Scientist: The target is a halobacterial output domain-containing protein from Halobacteria: MTKTDVVTSVVKAVAAQDGVEPAELDLLYEYIDPEILENLCDQEKGDWNFTFQYSDHQVTLTHEGQIFVDGVLHTTSVSTTGE

The starting binder is an antibody Fv, numbered sequentially along each chain: VH: EVQLQESGPSLVKPSQTLSLTCSVTGDSMTYNHWSWIRKFPGNKLEYMGYIYNDELIYYHPSLKSRISITRDTSKNQYYLQLNSVTTEDTATYYCASSQRPVWGAGTTVTVSS VL: DIVLTQSPATLSVTPGDSVSLSCRASQSVLNFLHWYQQKSHESPRLLIKYANQLESGIPSRFSGSGSGTDFTLSINSVETEDFGMYFCQQEKKSPITFGGGTKLEIK

Predicted structure:
Amino acid sequence: MTKTDVVTSVVKAVAAQDGVEPAELDLLYEYIDPEILENLCDQEKGDWNFTFQYSDHQVTLTHEGQIFVDGVLHTTSVSTTGE
Amino acid sequence: EVQLQESGPSLVKPSQTLSLTCSVTGDSMTYNHWSWIRKFPGNKLEYMGYIYNDELIYYHPSLKSRISITRDTSKNQYYLQLNSVTTEDTATYYCASSQRPVWGAGTTVTVSS
Amino acid sequence: DIVLTQSPATLSVTPGDSVSLSCRASQSVLNFLHWYQQKSHESPRLLIKYANQLESGIPSRFSGSGSGTDFTLSINSVETEDFGMYFCQQEKKSPITFGGGTKLEIK
């Protein structure tokens, strides 16, 4: 059961959407506490979606480990509890 | 209570590598951005970079070719390496957490022949 | 890089005076602007976060205002322990940058 790197995955997904390097993005922790994202991925079971603003984007994280940026799927590599 | 402490040499010769250690107590080093910041003579502050984890590391563009920031979570430490130093790298070096700012006491490093 | 310009470079005041310190950003940093105090031989201390939020443990005579590109740190009735350097810092965009500082000194 792996939930590491959700913060990294979110930053990389938004960078890919914008066609920029991660270093060019606003700092994620100014928009959401990274621990909140990590704790969501530690949940064992549940049917949930979590949406937050990061810069000019809506980012959605799902219980299935998907990351959507403005409705566009960018990764399935983030695992949630219960897989 | 989180506390940070820098350690390393106070004198480094030009062209050598500056290596500093930050020891963290009162926190497990998770979920935070662990930074290096330096203060030049004349009170100018420069943010050098941070490490969040091994895949999310940021370096100031002016330092990118010669800086490395790494961590050892088993020792609760993170590190600065700055290669090919010159006298312009003489500064007080601080380690700090960025998200919930806590600063170390700072260590003065002089680069001199 | 987002340049933060602080003014004045030096303020000479008597304890009991009220002062305002300016920080201007070269582009909008929204409210991701923080104020630090640094006394001689000490590490920086966070005073104000997110332009106007007083950090826990900081006296209420400190306050911050502004957004976007123009920010002000105010000290109402300066006390002797307030003398030292004051820096603004932006964290909206990498590289994280600091202002050049304002020195608050007696007289």

How does it sit?

Colleague: All structures and binding changes here are computed, not measured. Heavy His33, Ser98 and Gln99 and light Glu91 surround target Tyr29. Heavy Tyr52, Asn53 and Leu56 lie along the target helix bearing Val7, Thr8 and Val11. Light Tyr50 hydrogen-bonds to target Glu30, and light Lys92 forms a salt bridge with target Asp26.

Scientist: Call the best design so far the parent. Heavy S98D replaces a serine resting against target Tyr29. Is this mutant at least as good as the parent?

Colleague: Yes, it is predicted to match it, so the parent stays. The aspartate only grazes Tyr29. Light Lys92 gains a backbone hydrogen bond to target Leu27, perhaps offsetting contacts lost elsewhere.

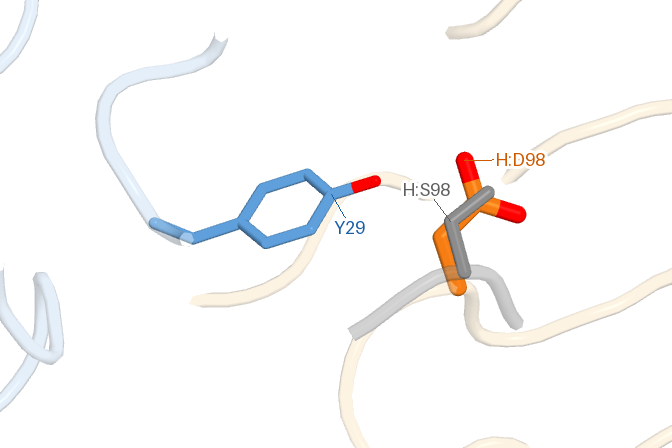
Heavy S98D beside target Tyr29, with the old side chain gray, the new one orange and target residues blue. Dashes in these pictures mark polar contacts in a single prediction; the discussion ignores those that don't recur across predictions.

Scientist: Light Y50F+K92D+I96T changes the residues touching target Glu30, Asp26 and Leu27, respectively. Could it boost binding?

Colleague: No, predicted binding falls sharply, and no reliable pose emerges. Phenylalanine lacks the hydrogen-bonding hydroxyl, aspartate would face another acid, and threonine is less hydrophobic. Any of these could contribute.

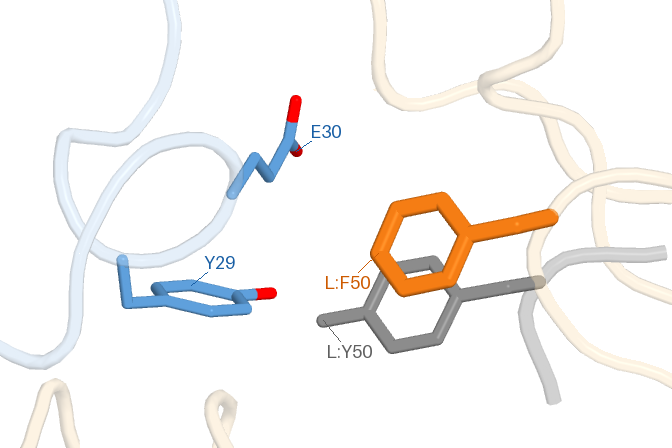
Light Y50F with target Tyr29 and Glu30.

Scientist: Heavy H33S with light Y50L+K92R alters the partners of target Tyr29, Glu30 and Asp26. True or false: binding changes very little.

Colleague: False; predicted binding deteriorates badly, and the placement is uncertain. Arginine keeps the positive charge, so I suspect the loss of two aromatic rings, though the swaps cannot be separated.

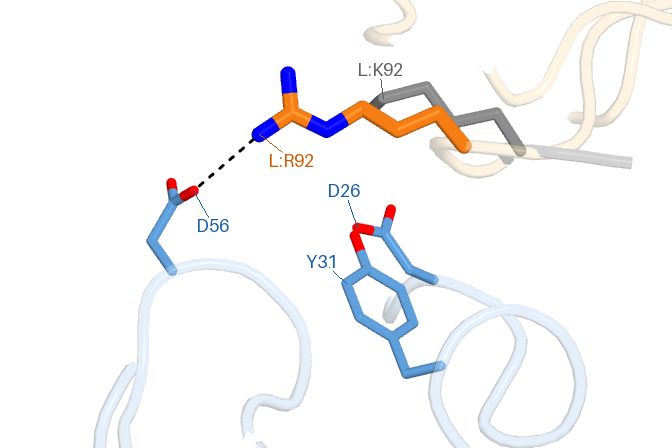
Light K92R with target Asp26, Tyr31 and Asp56.

Scientist: Light Glu91 touches target Leu27 and hydrogen-bonds to Tyr29, but lies near the like-charged Glu30. Which way does light E91Q shift affinity?

Colleague: Steeply downward, in the prediction. Removing charge repulsion while keeping the shape sounds helpful, and without a trustworthy pose the loss goes unexplained.

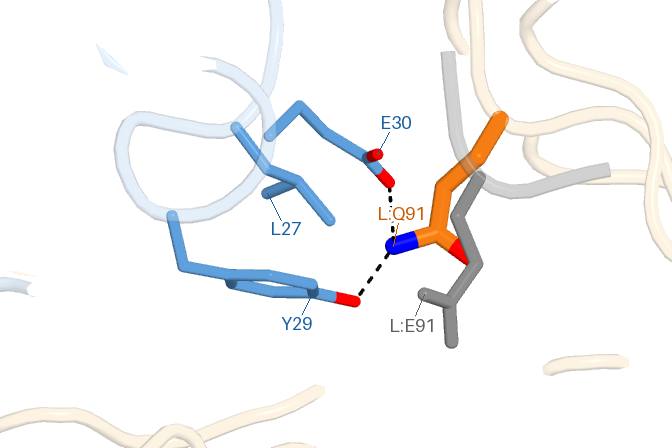
Light E91Q with target Leu27, Tyr29 and Glu30.

Scientist: Heavy R100P with light Y50F+K92R changes the salt-bridge partner of target Asp33, plus the residues on Glu30 and Asp26. Does it at least equal the parent?

Colleague: No, it is predicted to fall far short, with no dependable pose. Proline may distort the heavy loop, or the missing hydroxyl at light 50 may matter.

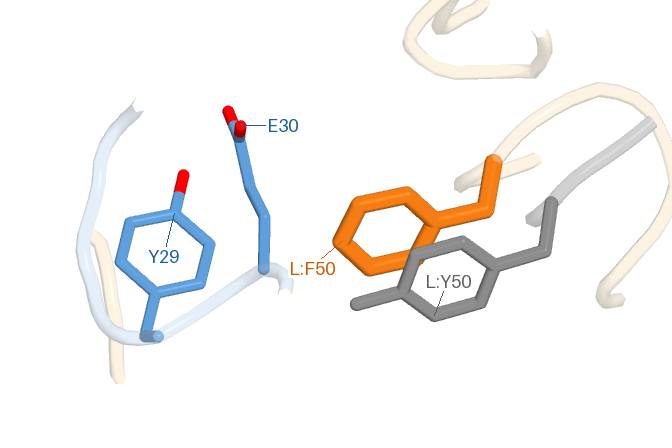
Light Y50F with target Tyr29 and Glu30.

Scientist: Could heavy Y52N+S98G with light Y50R strengthen binding? Heavy Tyr52 touches target Val7 and Pro34 and hydrogen-bonds to Glu38, while the others meet Tyr29 and Glu30.

Colleague: No, binding is expected to weaken. The new contacts are uncertain, but losing two tyrosines and loosening a loop with glycine are plausible causes.

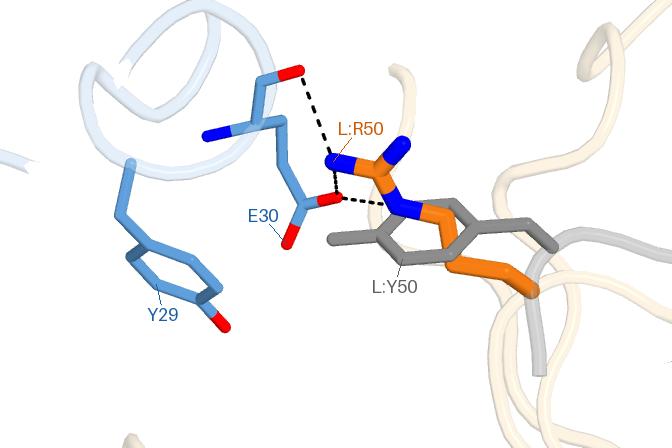
Light Y50R with target Tyr29 and Glu30.

Scientist: Heavy R100K replaces the arginine paired with target Asp33. True or false: binding hardly changes.

Colleague: True, as modelled, and the parent stays. The lysine makes no lasting contact, while heavy Glu55 gains a salt bridge to target Lys12. The original bridge seems dispensable, or the new one compensates.

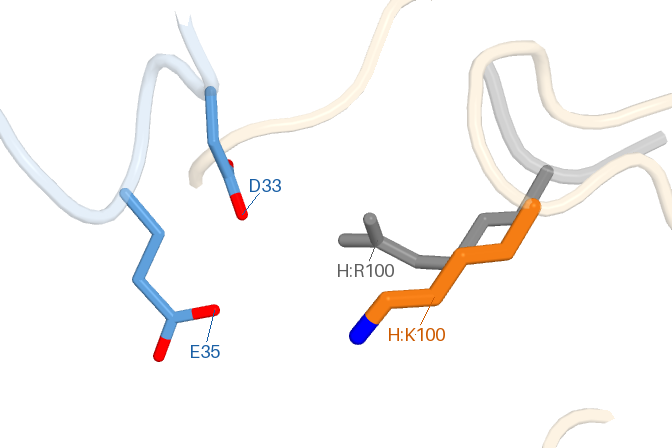
Heavy R100K with target Asp33 and Glu35.

Scientist: Heavy H33I changes the histidine lying against target Tyr29. Predict the direction of affinity.

Colleague: Downward; computed affinity drops, and the pose is unclear. A branched aliphatic side chain may fit against that tyrosine less well than a flat ring.

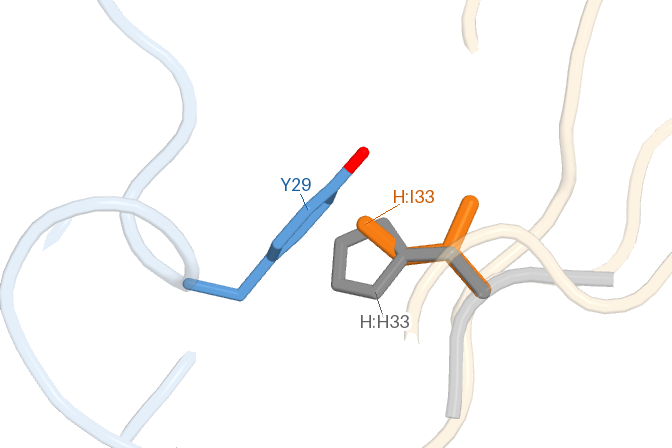
Heavy H33I with target Tyr29.

Scientist: Light K93D replaces a lysine that just brushes target Glu24. I need a binder as good as the parent. Does this clear the bar?

Colleague: No, the prediction puts it far below, without a credible pose. With target Glu24 and Asp26 nearby, reversing the charge probably brings repulsion, which needs no close contact.

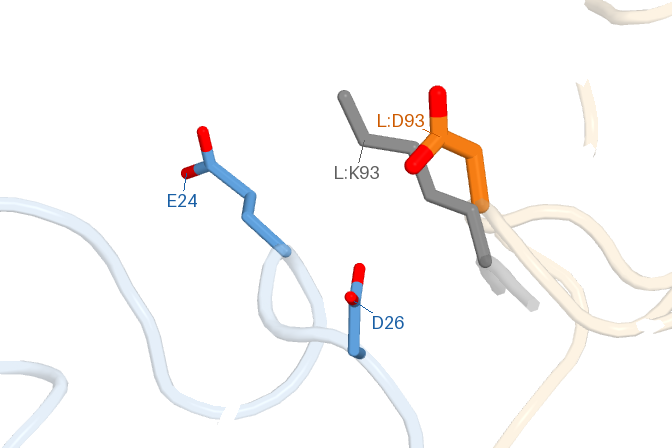
Light K93D laid onto the parent's pose, with target Glu24 and Asp26.

Scientist: Heavy Gln99 touches target Tyr29 and hydrogen-bonds to Asp33. Could heavy Q99W boost binding?

Colleague: Yes, predicted binding improves, and this mutant becomes the parent. Tryptophan spreads across target Tyr29, Asp33, Pro34 and Glu35. That broader packing may outweigh the lost hydrogen bond, although neighboring contacts also shift.

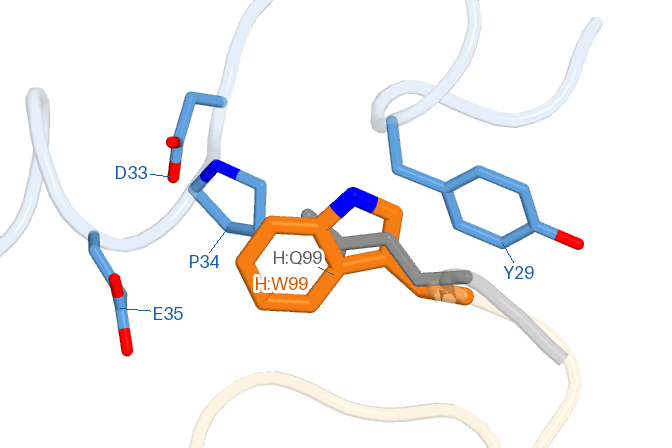
Heavy Q99W with target Tyr29, Asp33, Pro34 and Glu35.

Scientist: True or false: heavy H33Y, at the histidine contacting target Tyr29, makes little difference.

Colleague: False; modelled binding improves, and the swap joins heavy Trp99 in the parent. Tyrosine reaches target Leu27 as well as Tyr29. Given the isoleucine result, an aromatic ring seems more useful here than hydrophobicity alone.

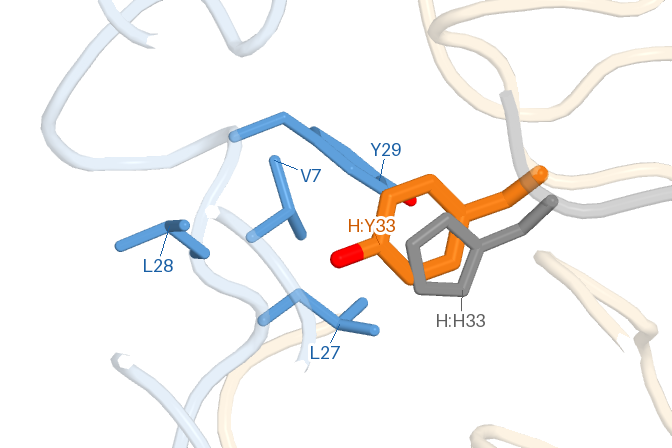
Heavy H33Y with target Val7, Leu27, Leu28 and Tyr29.

Scientist: Light E91S shortens the glutamate that touches target Leu27 and Tyr29 and sits near Glu30. Where does affinity go?

Colleague: Neither way; predicted affinity is about level, so the swap is not kept. Serine hydrogen-bonds to target Glu30 but gives up Leu27 and Tyr29, perhaps an even trade. Its small size may allow what glutamine does not, though the parents differ.

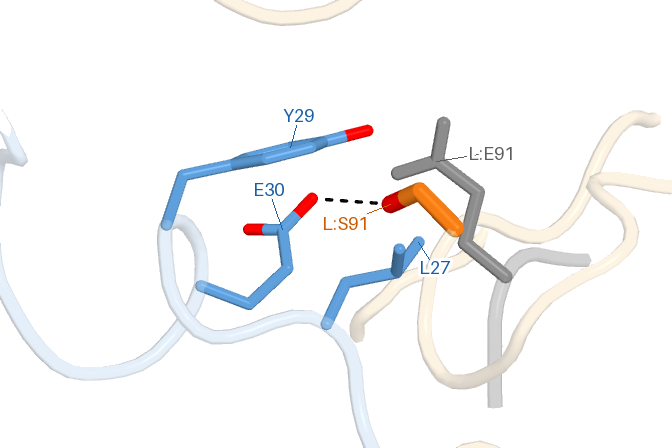
Light E91S with target Leu27, Tyr29 and Glu30.

Scientist: Now combine heavy Y31S+W99N with light E91S. Heavy Tyr31 lies on target Glu35 and Glu38, heavy Trp99 covers Tyr29, Asp33 and Pro34, and light Glu91 meets Leu27 and Tyr29. Does this measure up to the parent?

Colleague: Yes, it is predicted to surpass it, and all three swaps carry forward. Heavy Ser31 keeps target Glu35 and hydrogen-bonds to Glu38, heavy Asn99 retains only Tyr29, and light Ser91 bonds to Glu30. Heavy Tyr52 also regains target Pro34 and Glu38. Smaller polar residues may let the loops settle better together, but no single swap earns the credit.

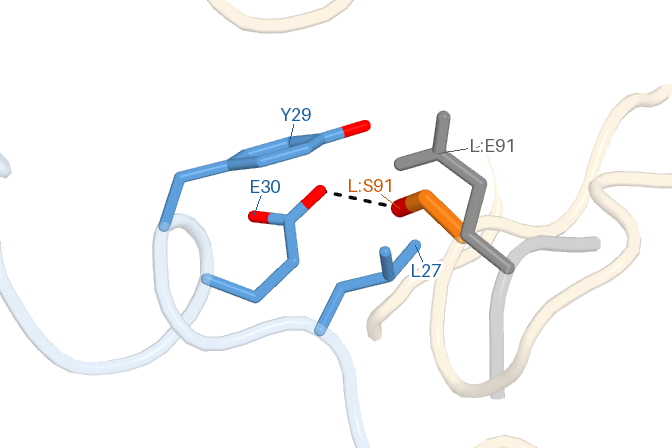
Light E91S with target Leu27, Tyr29 and Glu30.

Scientist: Light Tyr50 rests against target Glu30 and hydrogen-bonds to it. Could light Y50R alone improve binding?

Colleague: No, computed binding declines, even though arginine forms a salt bridge with Glu30. The ring's packing disappears, as does the hydrogen bond from heavy Asn53 to target Thr8. The charge pair apparently cannot repay those losses.

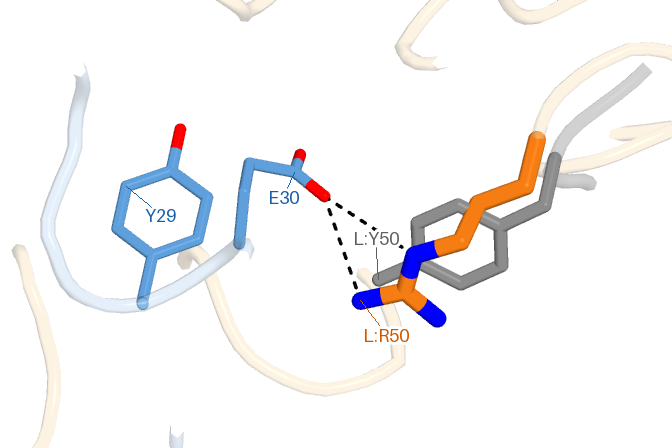
Light Y50R with target Tyr29 and Glu30.

Scientist: Take heavy D54E+S98D with light S94A. Heavy Asp54 has no stable contact, heavy Ser98 now only skims target Tyr29, and light Ser94 grazes target Ala23, Leu25 and Leu27. True or false: binding barely moves.

Colleague: False; predicted binding improves, making this the parent. Heavy Asp98 packs against target Tyr29 and heavy Tyr33 gains Pro34, although heavy Ser31 loses its bond to Glu38. Heavy Glu54 and light Ala94 make little or no contact. Closer packing around Tyr29 may help, but S98D alone is neutral in the starting design, so the cause is unsettled.

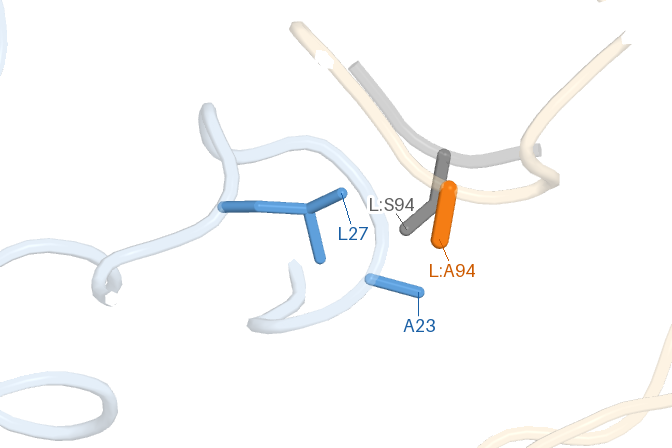
Light S94A with target Ala23 and Leu27.

Scientist: Consider heavy Y33L with light F32Y+K92E. Heavy Tyr33 touches target Tyr29 and Pro34, light Phe32 meets target Glu30 and Tyr31, and light Lys92 holds Asp26 and the Leu27 backbone. Which way does affinity move?

Colleague: Downward, by a large predicted margin, with no convincing pose. Losing the ring at heavy 33 and placing an acid beside target Asp26 are both suspects. The effect of light Tyr32 cannot be separated.

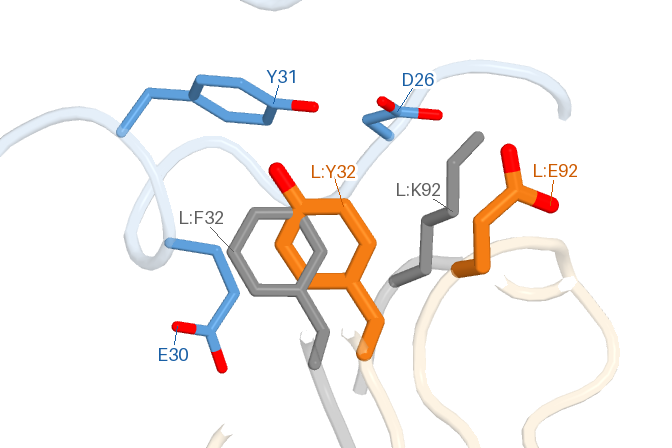
Light F32Y+K92E laid onto the parent's pose, with target Asp26, Glu30 and Tyr31.

Scientist: Which design comes out best?

Colleague: The one carrying heavy Y31S+H33Y+D54E+S98D+Q99N and light E91S+S94A. It has a confidently modelled interface and is predicted to bind far better than the start: VH: EVQLQESGPSLVKPSQTLSLTCSVTGDSMTSNYWSWIRKFPGNKLEYMGYIYNEELIYYHPSLKSRISITRDTSKNQYYLQLNSVTTEDTATYYCASDNRPVWGAGTTVTVSS VL: DIVLTQSPATLSVTPGDSVSLSCRASQSVLNFLHWYQQKSHESPRLLIKYANQLESGIPSRFSGSGSGTDFTLSINSVETEDFGMYFCQQSKKAPITFGGGTKLEIK

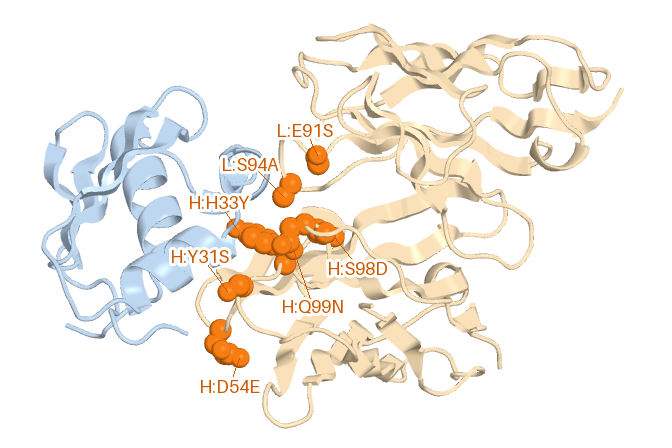
The final complex, with the target pale blue, the binder pale orange and side chains differing from the start as orange spheres.

Scientist: So what does this target want from a binder?

Colleague: The predictions favor enclosing target Tyr29 with an aromatic ring at heavy 33, preferably tyrosine, supported by heavy Asp98 and Asn99. Tryptophan also serves at heavy 99, but its bulk seems optional. Heavy Tyr52, Asn53 and Leu56 cover the neighboring helix, and heavy Ser31 meets target Glu35.

On the light chain, they favor Phe32 and Tyr50 against target Glu30, with room for a small hydrogen-bonding serine at 91. Light Lys92 and Lys93 suit the target's acidic Glu24 and Asp26, and hydrophobic light Ile96 suits its Leu27.

They argue against isoleucine at heavy 33, arginine at light 50, glutamine at light 91 and aspartate at light 93. Acids at light 92 also look unfavorable, though that evidence comes only from combined swaps.